The target is the DUF2958 domain-containing protein from Archaea.

Target sequence: MKIPKLYETEETSLEDKMIYQKWELPHVGFYWLIAEYDPNNRLAFGYANLNDDEMAEWGYINIDELEENDAVPVDDWKPVKFGEIER
Starting minibinder, 92 residues: NEEEEEIIRIILEILQEILEILYRLIFRLRRWMRRKKAGGAGGREWRREEAEAAAEEEEEFDEDDEIIYRILQILAKILTSIYEILLERLNQ

Modelled complex:
Amino acid sequence: MKIPKLYETEETSLEDKMIYQKWELPHVGFYWLIAEYDPNNRLAFGYANLNDDEMAEWGYINIDELEENDAVPVDDWKPVKFGEIER
Amino acid sequence: NEEEEEIIRIILEILQEILEILYRLIFRLRRWMRRKKAGGAGGREWRREEAEAAAEEEEEFDEDDEIIYRILQILAKILTSIYEILLERLNQ
Repeated sequence: MKIPKLYETEETSLEDKMIYQKWELPHVGFYWLIAEYDPNNRLAFGYANLNDDEMAEWGYINIDELEENDAVPVDDWKPVKFGEIER
Repeated sequence: NEEEEEIIRIILEILQEILEILYRLIFRLRRWMRRKKAGGAGGREWRREEAEAAAEEEEEFDEDDEIIYRILQILAKILTSIYEILLERLNQ
């Protein structure tokens, strides 16, 4: 599946951005929702929630950092708008 | 035996709480390290500055911060391995 490059959805509000991938860390309630991705430097833009709804925020996510800390992508994720995901 | 399984479940709950705290520290420390290098404040321009900081090489981070980050990662991997061993034993 093709994910928008960094900044390609710049004019789309956060609530209307499509989420193309979800990553989770096993055994803890951490997850990352990916809206944009640059495969050249493996840098994504998305929403990070470290099991702390108050501190959850949008920002840049380094995919290599997720992998080196053993986070995994959720299988069979269907793209969906950020605003439609229960948080 | 049922007593052994109960003890294992308690240990798993404690390990899960410890892992949650440890990984939250790991990710927040790395984010702080990147923001410190970026020097940026909030606003729309931070998106590009934050992207540049997030793409920087590891050797541009403070050496002491990097050591702490790696030590925390090693501890998290050890505790996760223990967690998974106990979980497997519980499922047998």

Every structure and every effect on binding described here was computed from models, not measured, and should be read as a prediction.

The first variant carried a single edit, Q73D, in helix 3 of the binder. It was predicted to be harmful, and by a wide margin, so the starting design stayed the current lead. Q73 had hydrogen-bonded to the target's N69. D73 is shorter and negatively charged, and it hardly reached N69 at all. Elsewhere, the binder's Y69 lost its hydrogen bond to the target's E68, and the binder's E84 no longer packed against H27. A likely reason is charge: N69 sits between two acids, E68 and D70, a poor setting for another acid.

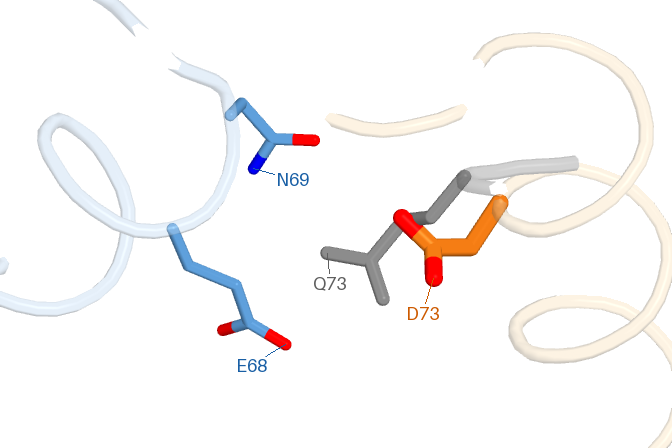
Close-up of Q73D, with the old side chain in gray, the new one in orange and the target's E68 and N69 in blue. Each close-up shows one of several predicted models, with close polar atoms joined by dashes; the text follows the consensus of the predictions, so the two can differ.

The second variant tested A54Y, in the middle of helix 2. The edit was predicted to be helpful, and it became part of the current lead. A54 had packed on the target's L43, while its backbone hydrogen-bonded to N62. Y54 kept both contacts and added packing on the target's Y60. Nearby, the binder's W46 gained packing on F45, though the binder's F27 lost its contact with L25. Since this was the only edit, the gain belongs to it. Probably the large aromatic ring covered more of the nonpolar and aromatic surface around L43 and Y60 than a methyl group could.

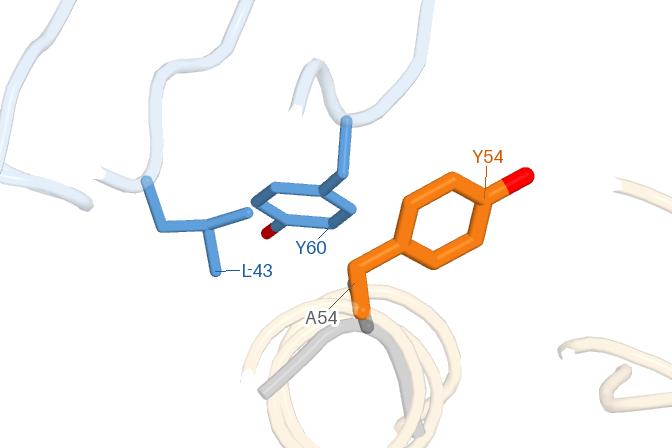
Close-up of A54Y beside the target's L43 and Y60.

Next came R34N + K77R + Y83Q + L87Y, one edit in helix 1 and three in helix 3. Together they were predicted to be very harmful, and none was kept. R34 had formed a salt bridge with the target's E65; N34 packed on L43 instead. R77 preserved what K77 had done, a salt bridge with D70 and a hydrogen bond to the backbone of E68. Y83 had packed on H27, which Q83 scarcely met, and position 87 had little contact before or after. The losses at 34 and 83 may have mattered most, as one removed a charge pair and the other an aromatic contact, but the edits were never separated.

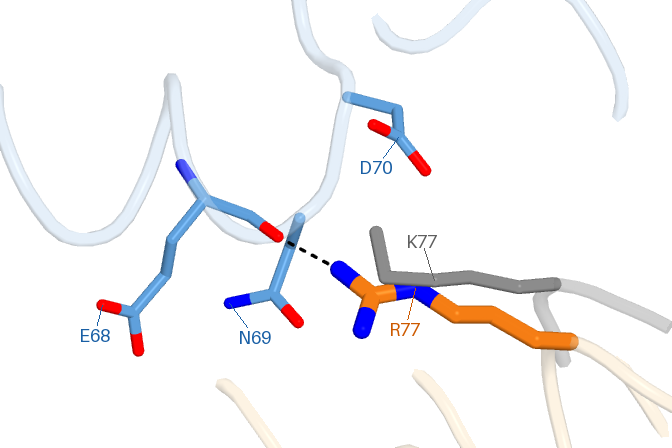
Close-up of K77R near the target's E68, N69 and D70.

The following variant changed one residue at the start of helix 3, D64I. It was predicted to be harmless, neither better nor worse than the current lead, which therefore stood. Neither side chain had a lasting contact with the target. The binder's R24 did lose its packing on F30, yet the prediction hardly moved. With no direct contact at stake, swapping a charged residue for a greasy one had little to act on.

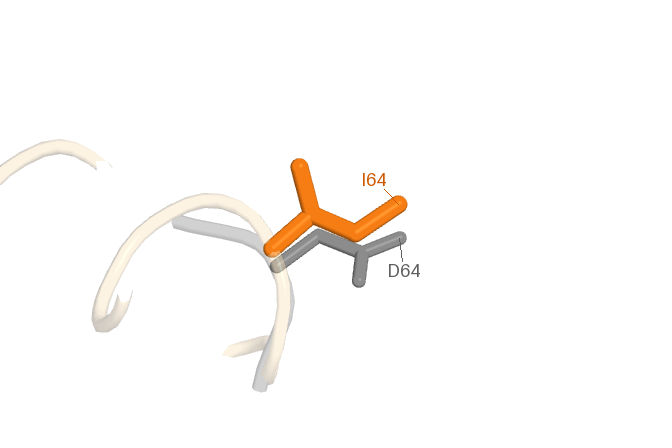
Close-up of D64I, where no target residue is close enough to be drawn.

Then Y23I + R35K + E50V + Y83L were tried together. As a set they were predicted to be harmless, and the current lead was unchanged. I23 still packed on the target's L25 and F30 and added V28. V50 kept the packing on Y60 that E50 had provided, and L83 stayed against H27 as Y83 had. The clear loss was at 35, where the arginine's salt bridge with E57 disappeared with lysine. The binder's F27 also exchanged packing on F30 for packing on L25. Perhaps the preserved nonpolar contacts offset the lost charge pair, though a combined result cannot show that.

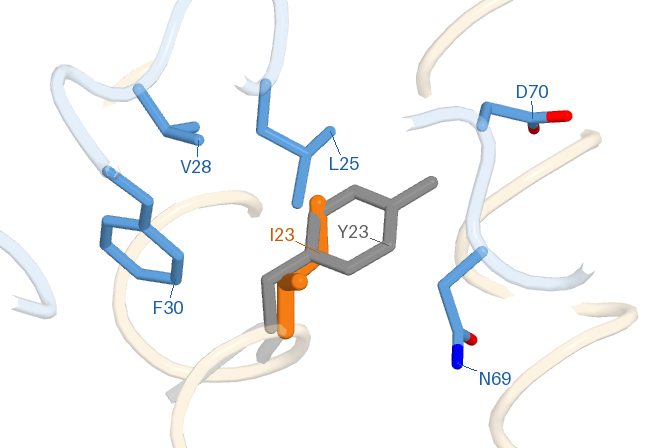
Close-up of Y23I among the target's L25, V28, F30, N69 and D70.

Another set of four, Q16R + E20Q + A55I + E60N, touched helix 1, helix 2 and the loop after it. The combination was predicted to be helpful, and all four edits passed into the current lead. R16 kept the side-chain hydrogen bond to the backbone of H27 but not the packing on that residue. E20 had packed on F30 and N51 and hydrogen-bonded to N51; Q20 packed on V28 instead. A55 had only grazed N41, whereas I55 packed on both N41 and L43. Position 60 touched nothing in either form. I55 made the clearest new contact, and its larger nonpolar side chain suits L43, but no variant isolated its share.

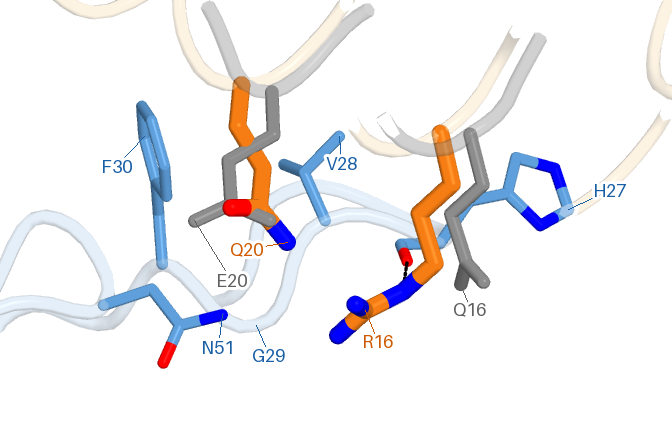
Close-up of E20Q and Q16R near the target's H27, V28, G29, F30 and N51.

The next variant combined F27Y + R47N + I55E + R70Q. It was predicted to be harmful, so none of these edits was carried forward. Y27 kept packing on the target's W32, L66 and N69 and gained a hydrogen bond to the backbone of N69, but lost F30. R47 had been busy: it packed on Y7, F45 and Y60, paired with E36, and hydrogen-bonded to Y60 through both side chain and backbone. N47 retained only faint contact with Y7 and Y60. E55 gave up L43, and Q70 gave up the salt bridge with E68. Losing two arginine–acid pairs is a plausible cause, with the blame still shared among four edits.

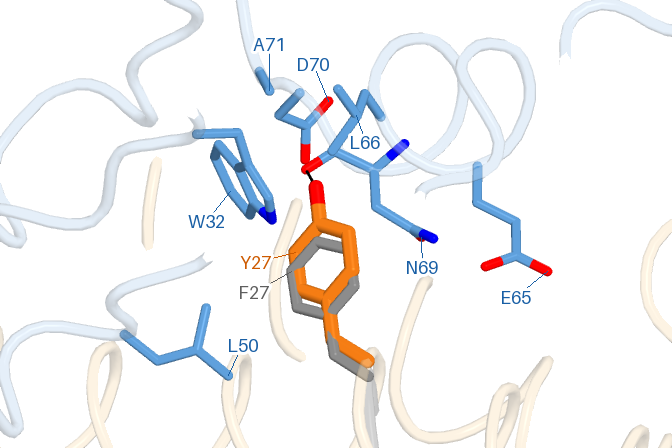
Close-up of F27Y with the target's W32, L50, E65, L66, N69, D70 and A71.

Position 47 changed again in R47Y + I55M + Y83K. This variant too was predicted to be harmful, and the current lead held. Y47 packed on the target's Y7, F45 and Y60 just as R47 had, and kept the backbone hydrogen bond to Y60. It could not replace the salt bridge with E36 or the side-chain hydrogen bond to Y60. M55 still packed on N41 and L43, and K83 still packed on H27. Elsewhere, the binder's E84 lost its contacts with H27, and K77 lost its hydrogen bond to the backbone of E68. An aromatic ring can fill space, but it cannot supply the positive charge that E36 had been paired with, which may explain part of the drop.

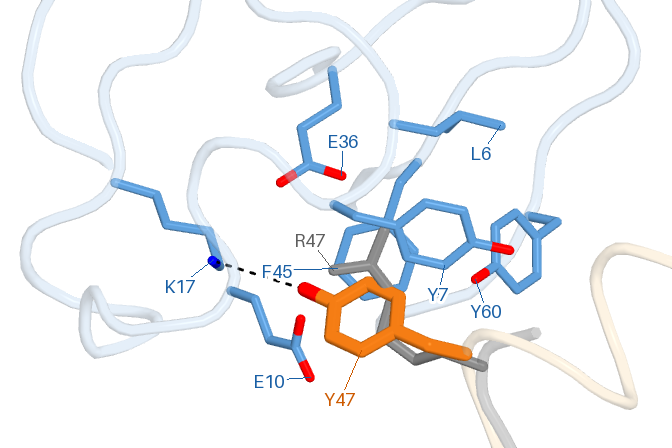
Close-up of R47Y around the target's L6, Y7, E10, K17, E36, F45 and Y60.

After that came R48E + I55L + Q73R. The prediction was again harmful, and the current lead did not change. R48 had packed on the target's Y7 and formed a salt bridge with E10; E48 kept only the packing. L55 held N41 but lost L43. R73 packed on E68 and N69 without the hydrogen bonds Q73 had made to both, and the binder's own R70 lost its salt bridge with E68. Reversing the charge opposite E10 is the simplest suspect, though the trade at 73 may also have cost something.

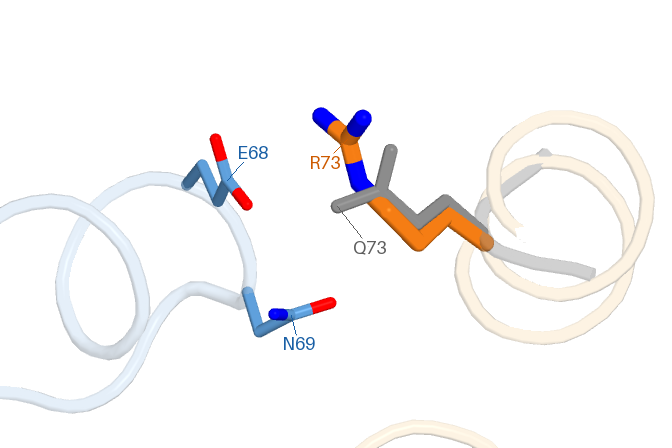
Close-up of Q73R beside the target's E68 and N69.

The variant L19I + R34Y + E45D placed two edits in helix 1 and one in the loop before helix 2. It was predicted to be helpful, and all three edits joined the current lead. L19 had barely met the target's V28, while I19 packed on it. R34's salt bridge with E65 was replaced by a hydrogen bond from Y34 to N62. D45 came near E10, a pairing of like charges that would not be expected to help. The binder's Y23 also gained packing on N69. The new nonpolar contact at 19 may have contributed, but the contacts do not settle how the three edits divided the gain.

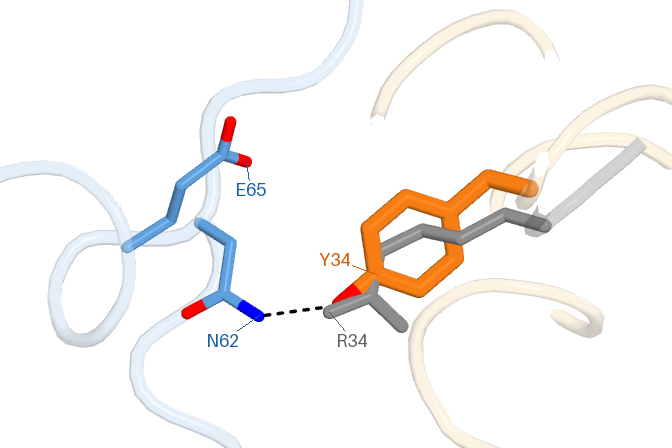
Close-up of R34Y with the target's N62 and E65.

A41E altered the loop between helices 1 and 2. It was predicted to be harmless, with no advantage over the current lead, which stayed as it was. Neither alanine nor glutamate touched the target here, and no other contact changed. That absence of contact is the likely reason even a new charge made so little difference.

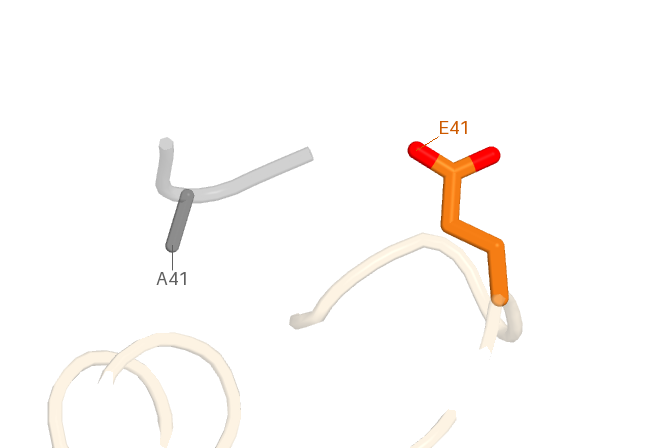
Close-up of A41E, with the old binder laid onto the new pose and no target residue close enough to be drawn.

K37L, at the far end of helix 1, was tested next. This edit also was predicted to be harmless, leaving the current lead in place. Neither side chain contacted the target. The binder's F27 did gain packing on L50, a reminder that a modelled contact can appear without a matching change in predicted binding.

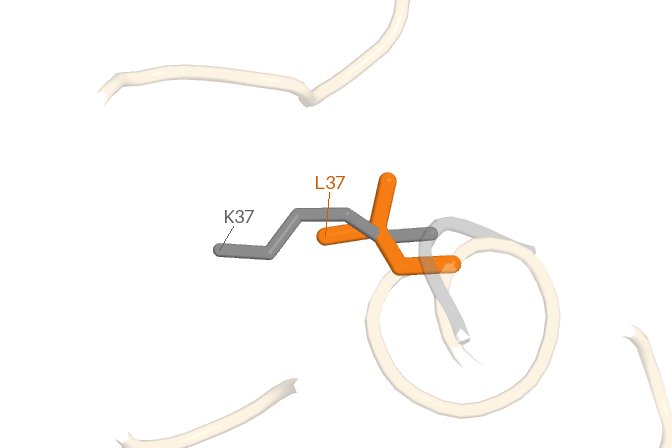
Close-up of K37L, where no target residue is close enough to be drawn.

R16Q + Q20E + R48E + Y54A followed; the edits at 16, 20 and 54 restored the starting residues. The variant was predicted to be harmful, and the current lead kept its own residues. Q16 hydrogen-bonded to the backbone of H27, where R16 had packed on that residue. E20 regained packing on N51 and a hydrogen bond to it. On the other side of the ledger, E48 lost the salt bridge with E10, and A54 lost packing on Y60 while its backbone hydrogen-bonded to N62. The loss at 54 fits the earlier single edit there, and the loss at 48 again removed a favorable charge pair. The restored contacts at 20 evidently did not make up the difference.

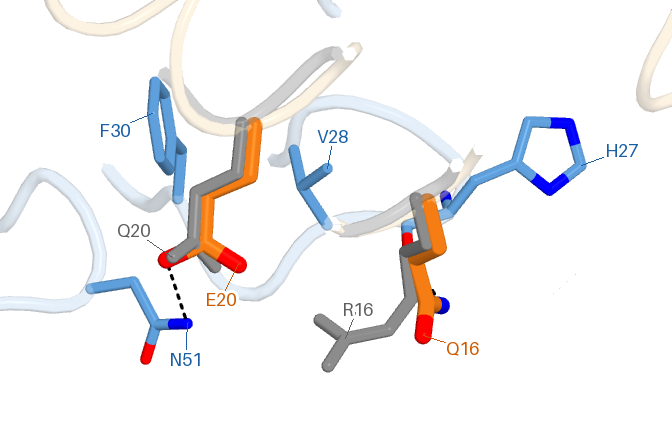
Close-up of Q20E and R16Q near the target's H27, V28, F30 and N51.

K37L returned alongside two other edits in K37L + A41E + I85A. The trio was predicted to be harmless, and the current lead remained. None of the three positions touched the target before or after, and no contact elsewhere changed. This agrees with the separate results for K37L and A41E, and suggests that shortening I85 cost little in this setting.

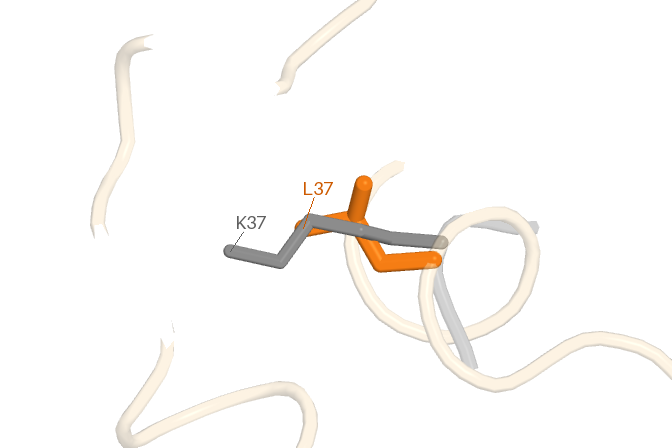
Close-up of K37L, made here with A41E and I85A, where no target residue is close enough to be drawn.

A related set, L25A + K37L + I85A, moved one of the edits to the middle of helix 1. It too was predicted to be harmless, so the current lead was kept. The binder's residue 25 faced no target residue as leucine or as alanine, and the same held at 37 and 85. Two side effects appeared: F27 packed on the target's L50, and D45 was no longer close to E10. Neither came with a clear change in prediction.

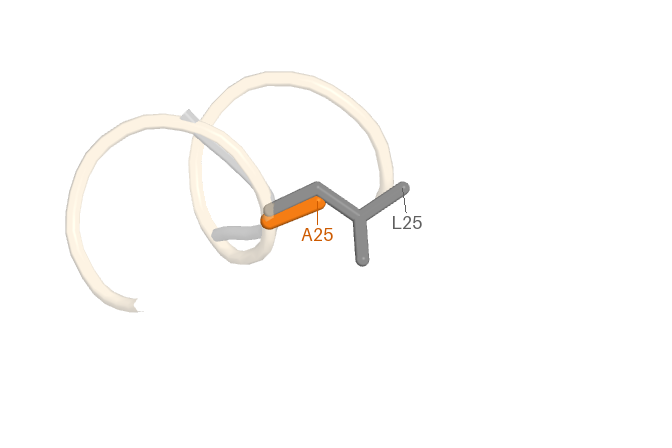
Close-up of L25A, where no target residue is close enough to be drawn.

A51D put an acid into helix 2, one turn before Y54. It was predicted to be harmful, and alanine stayed in the current lead. A51 had packed on the target's Y60; D51 had no lasting contact. The disturbance spread, as Y34 lost its hydrogen bond to N62 and the backbone of R47 lost its own to Y60. D45 meanwhile packed on E10, L14 and K17. Being a lone edit, A51D can be held responsible, probably because a charged, polar group suits the aromatic face of Y60 less well than a small nonpolar one.

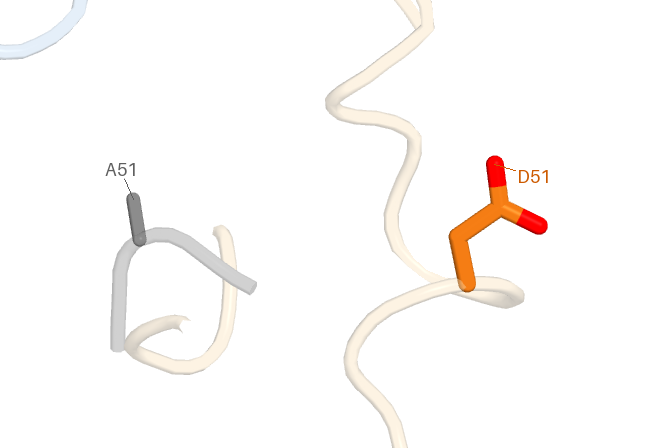
Close-up of A51D, with the old binder laid onto the new pose and no target residue close enough to be drawn.

I67L exchanged one nonpolar side chain for another of the same size in helix 3. The edit was predicted to be harmless, and the current lead did not move. Neither residue touched the target, and no other contact shifted, so little change was to be expected.

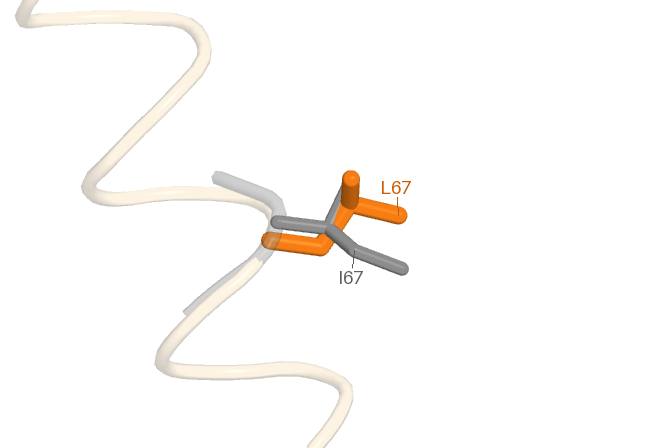
Close-up of I67L, where no target residue is close enough to be drawn.

With A53V, a slightly bulkier residue entered helix 2. It was predicted to be harmless, and the current lead stood. Position 53 made no target contact in either form. Q73 gained packing on N69, while R35 lost its salt bridge with E57. These changes may have balanced, but the contacts alone do not establish it.

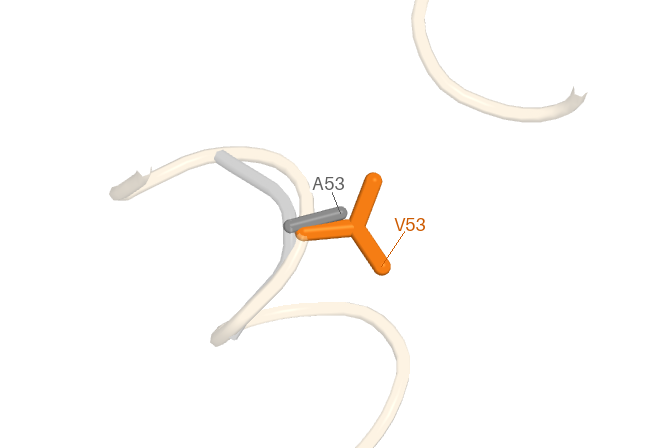
Close-up of A53V, where no target residue is close enough to be drawn.

D65E lengthened an acidic side chain near the start of helix 3 while keeping its charge. It was predicted to be harmless, giving no reason to replace the current lead. Neither acid reached the target, and the other contacts stayed as they were.

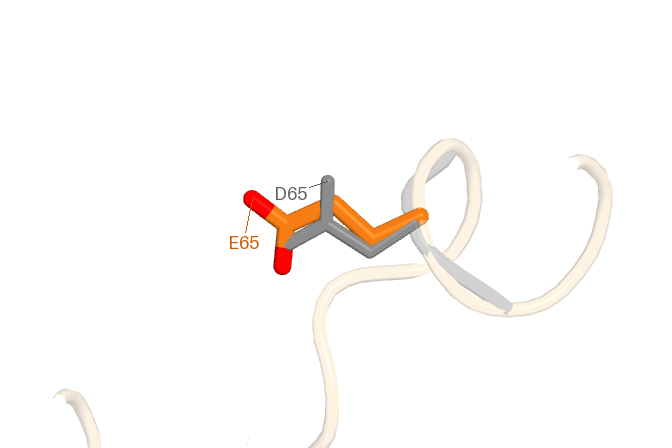
Close-up of D65E, where no target residue is close enough to be drawn.

The best design overall was therefore the one carrying A54Y, then Q16R + E20Q + A55I + E60N, then L19I + R34Y + E45D. Its predicted binding was far better than that of the starting design.

Final design: NEEEEEIIRIILEILREIIQILYRLIFRLRRWMYRKKAGGAGGRDWRREEAEAYIEEEENFDEDDEIIYRILQILAKILTSIYEILLERLNQ

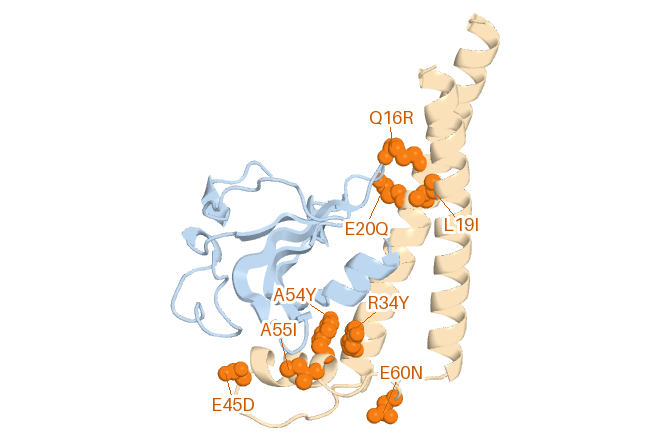
The whole final complex, with the target in pale blue, the binder in pale orange and the side chains that differ from the start as orange spheres.

What does this target want from a binder? The predictions favor a nonpolar and aromatic core ringed by positive charge. In helix 2, position 54 wants a large aromatic: tyrosine, tested alone, reached both L43 and Y60. Position 51 wants something small and uncharged against Y60, since aspartate alone was harmful. Isoleucine looks suitable at 55, against N41 and L43, although its gain and the poorer results with E, M and L all came in mixed sets. In helix 1, F27 sits among F30, W32 and L66, and nonpolar residues at 19 and 23 also find partners; isoleucine was tolerated at 23 within a harmless set.

The target's acids favor arginine or lysine opposite them: R47 with E36, R48 with E10, R70 with E68, K77 with D70, R28 with D52, and R31 with E57. Replacements at 47 and 48 appeared only in harmful sets, so the case is consistent but not isolated. Position 34 is a caution, because tyrosine replaced a salt-bridging arginine there within a helpful set. At 73, the predictions favor a neutral side chain able to hydrogen-bond to N69; aspartate alone was strongly harmful, and arginine did not rescue its mixed set.

Avoid placing new acids beside E68 and D70 or against Y60, and avoid giving up arginines that pair with acids. Positions 37, 41, 53, 64, 65 and 67, which face away from the target, tolerated the single edits tried, so they offer freedom but little predicted gain in binding.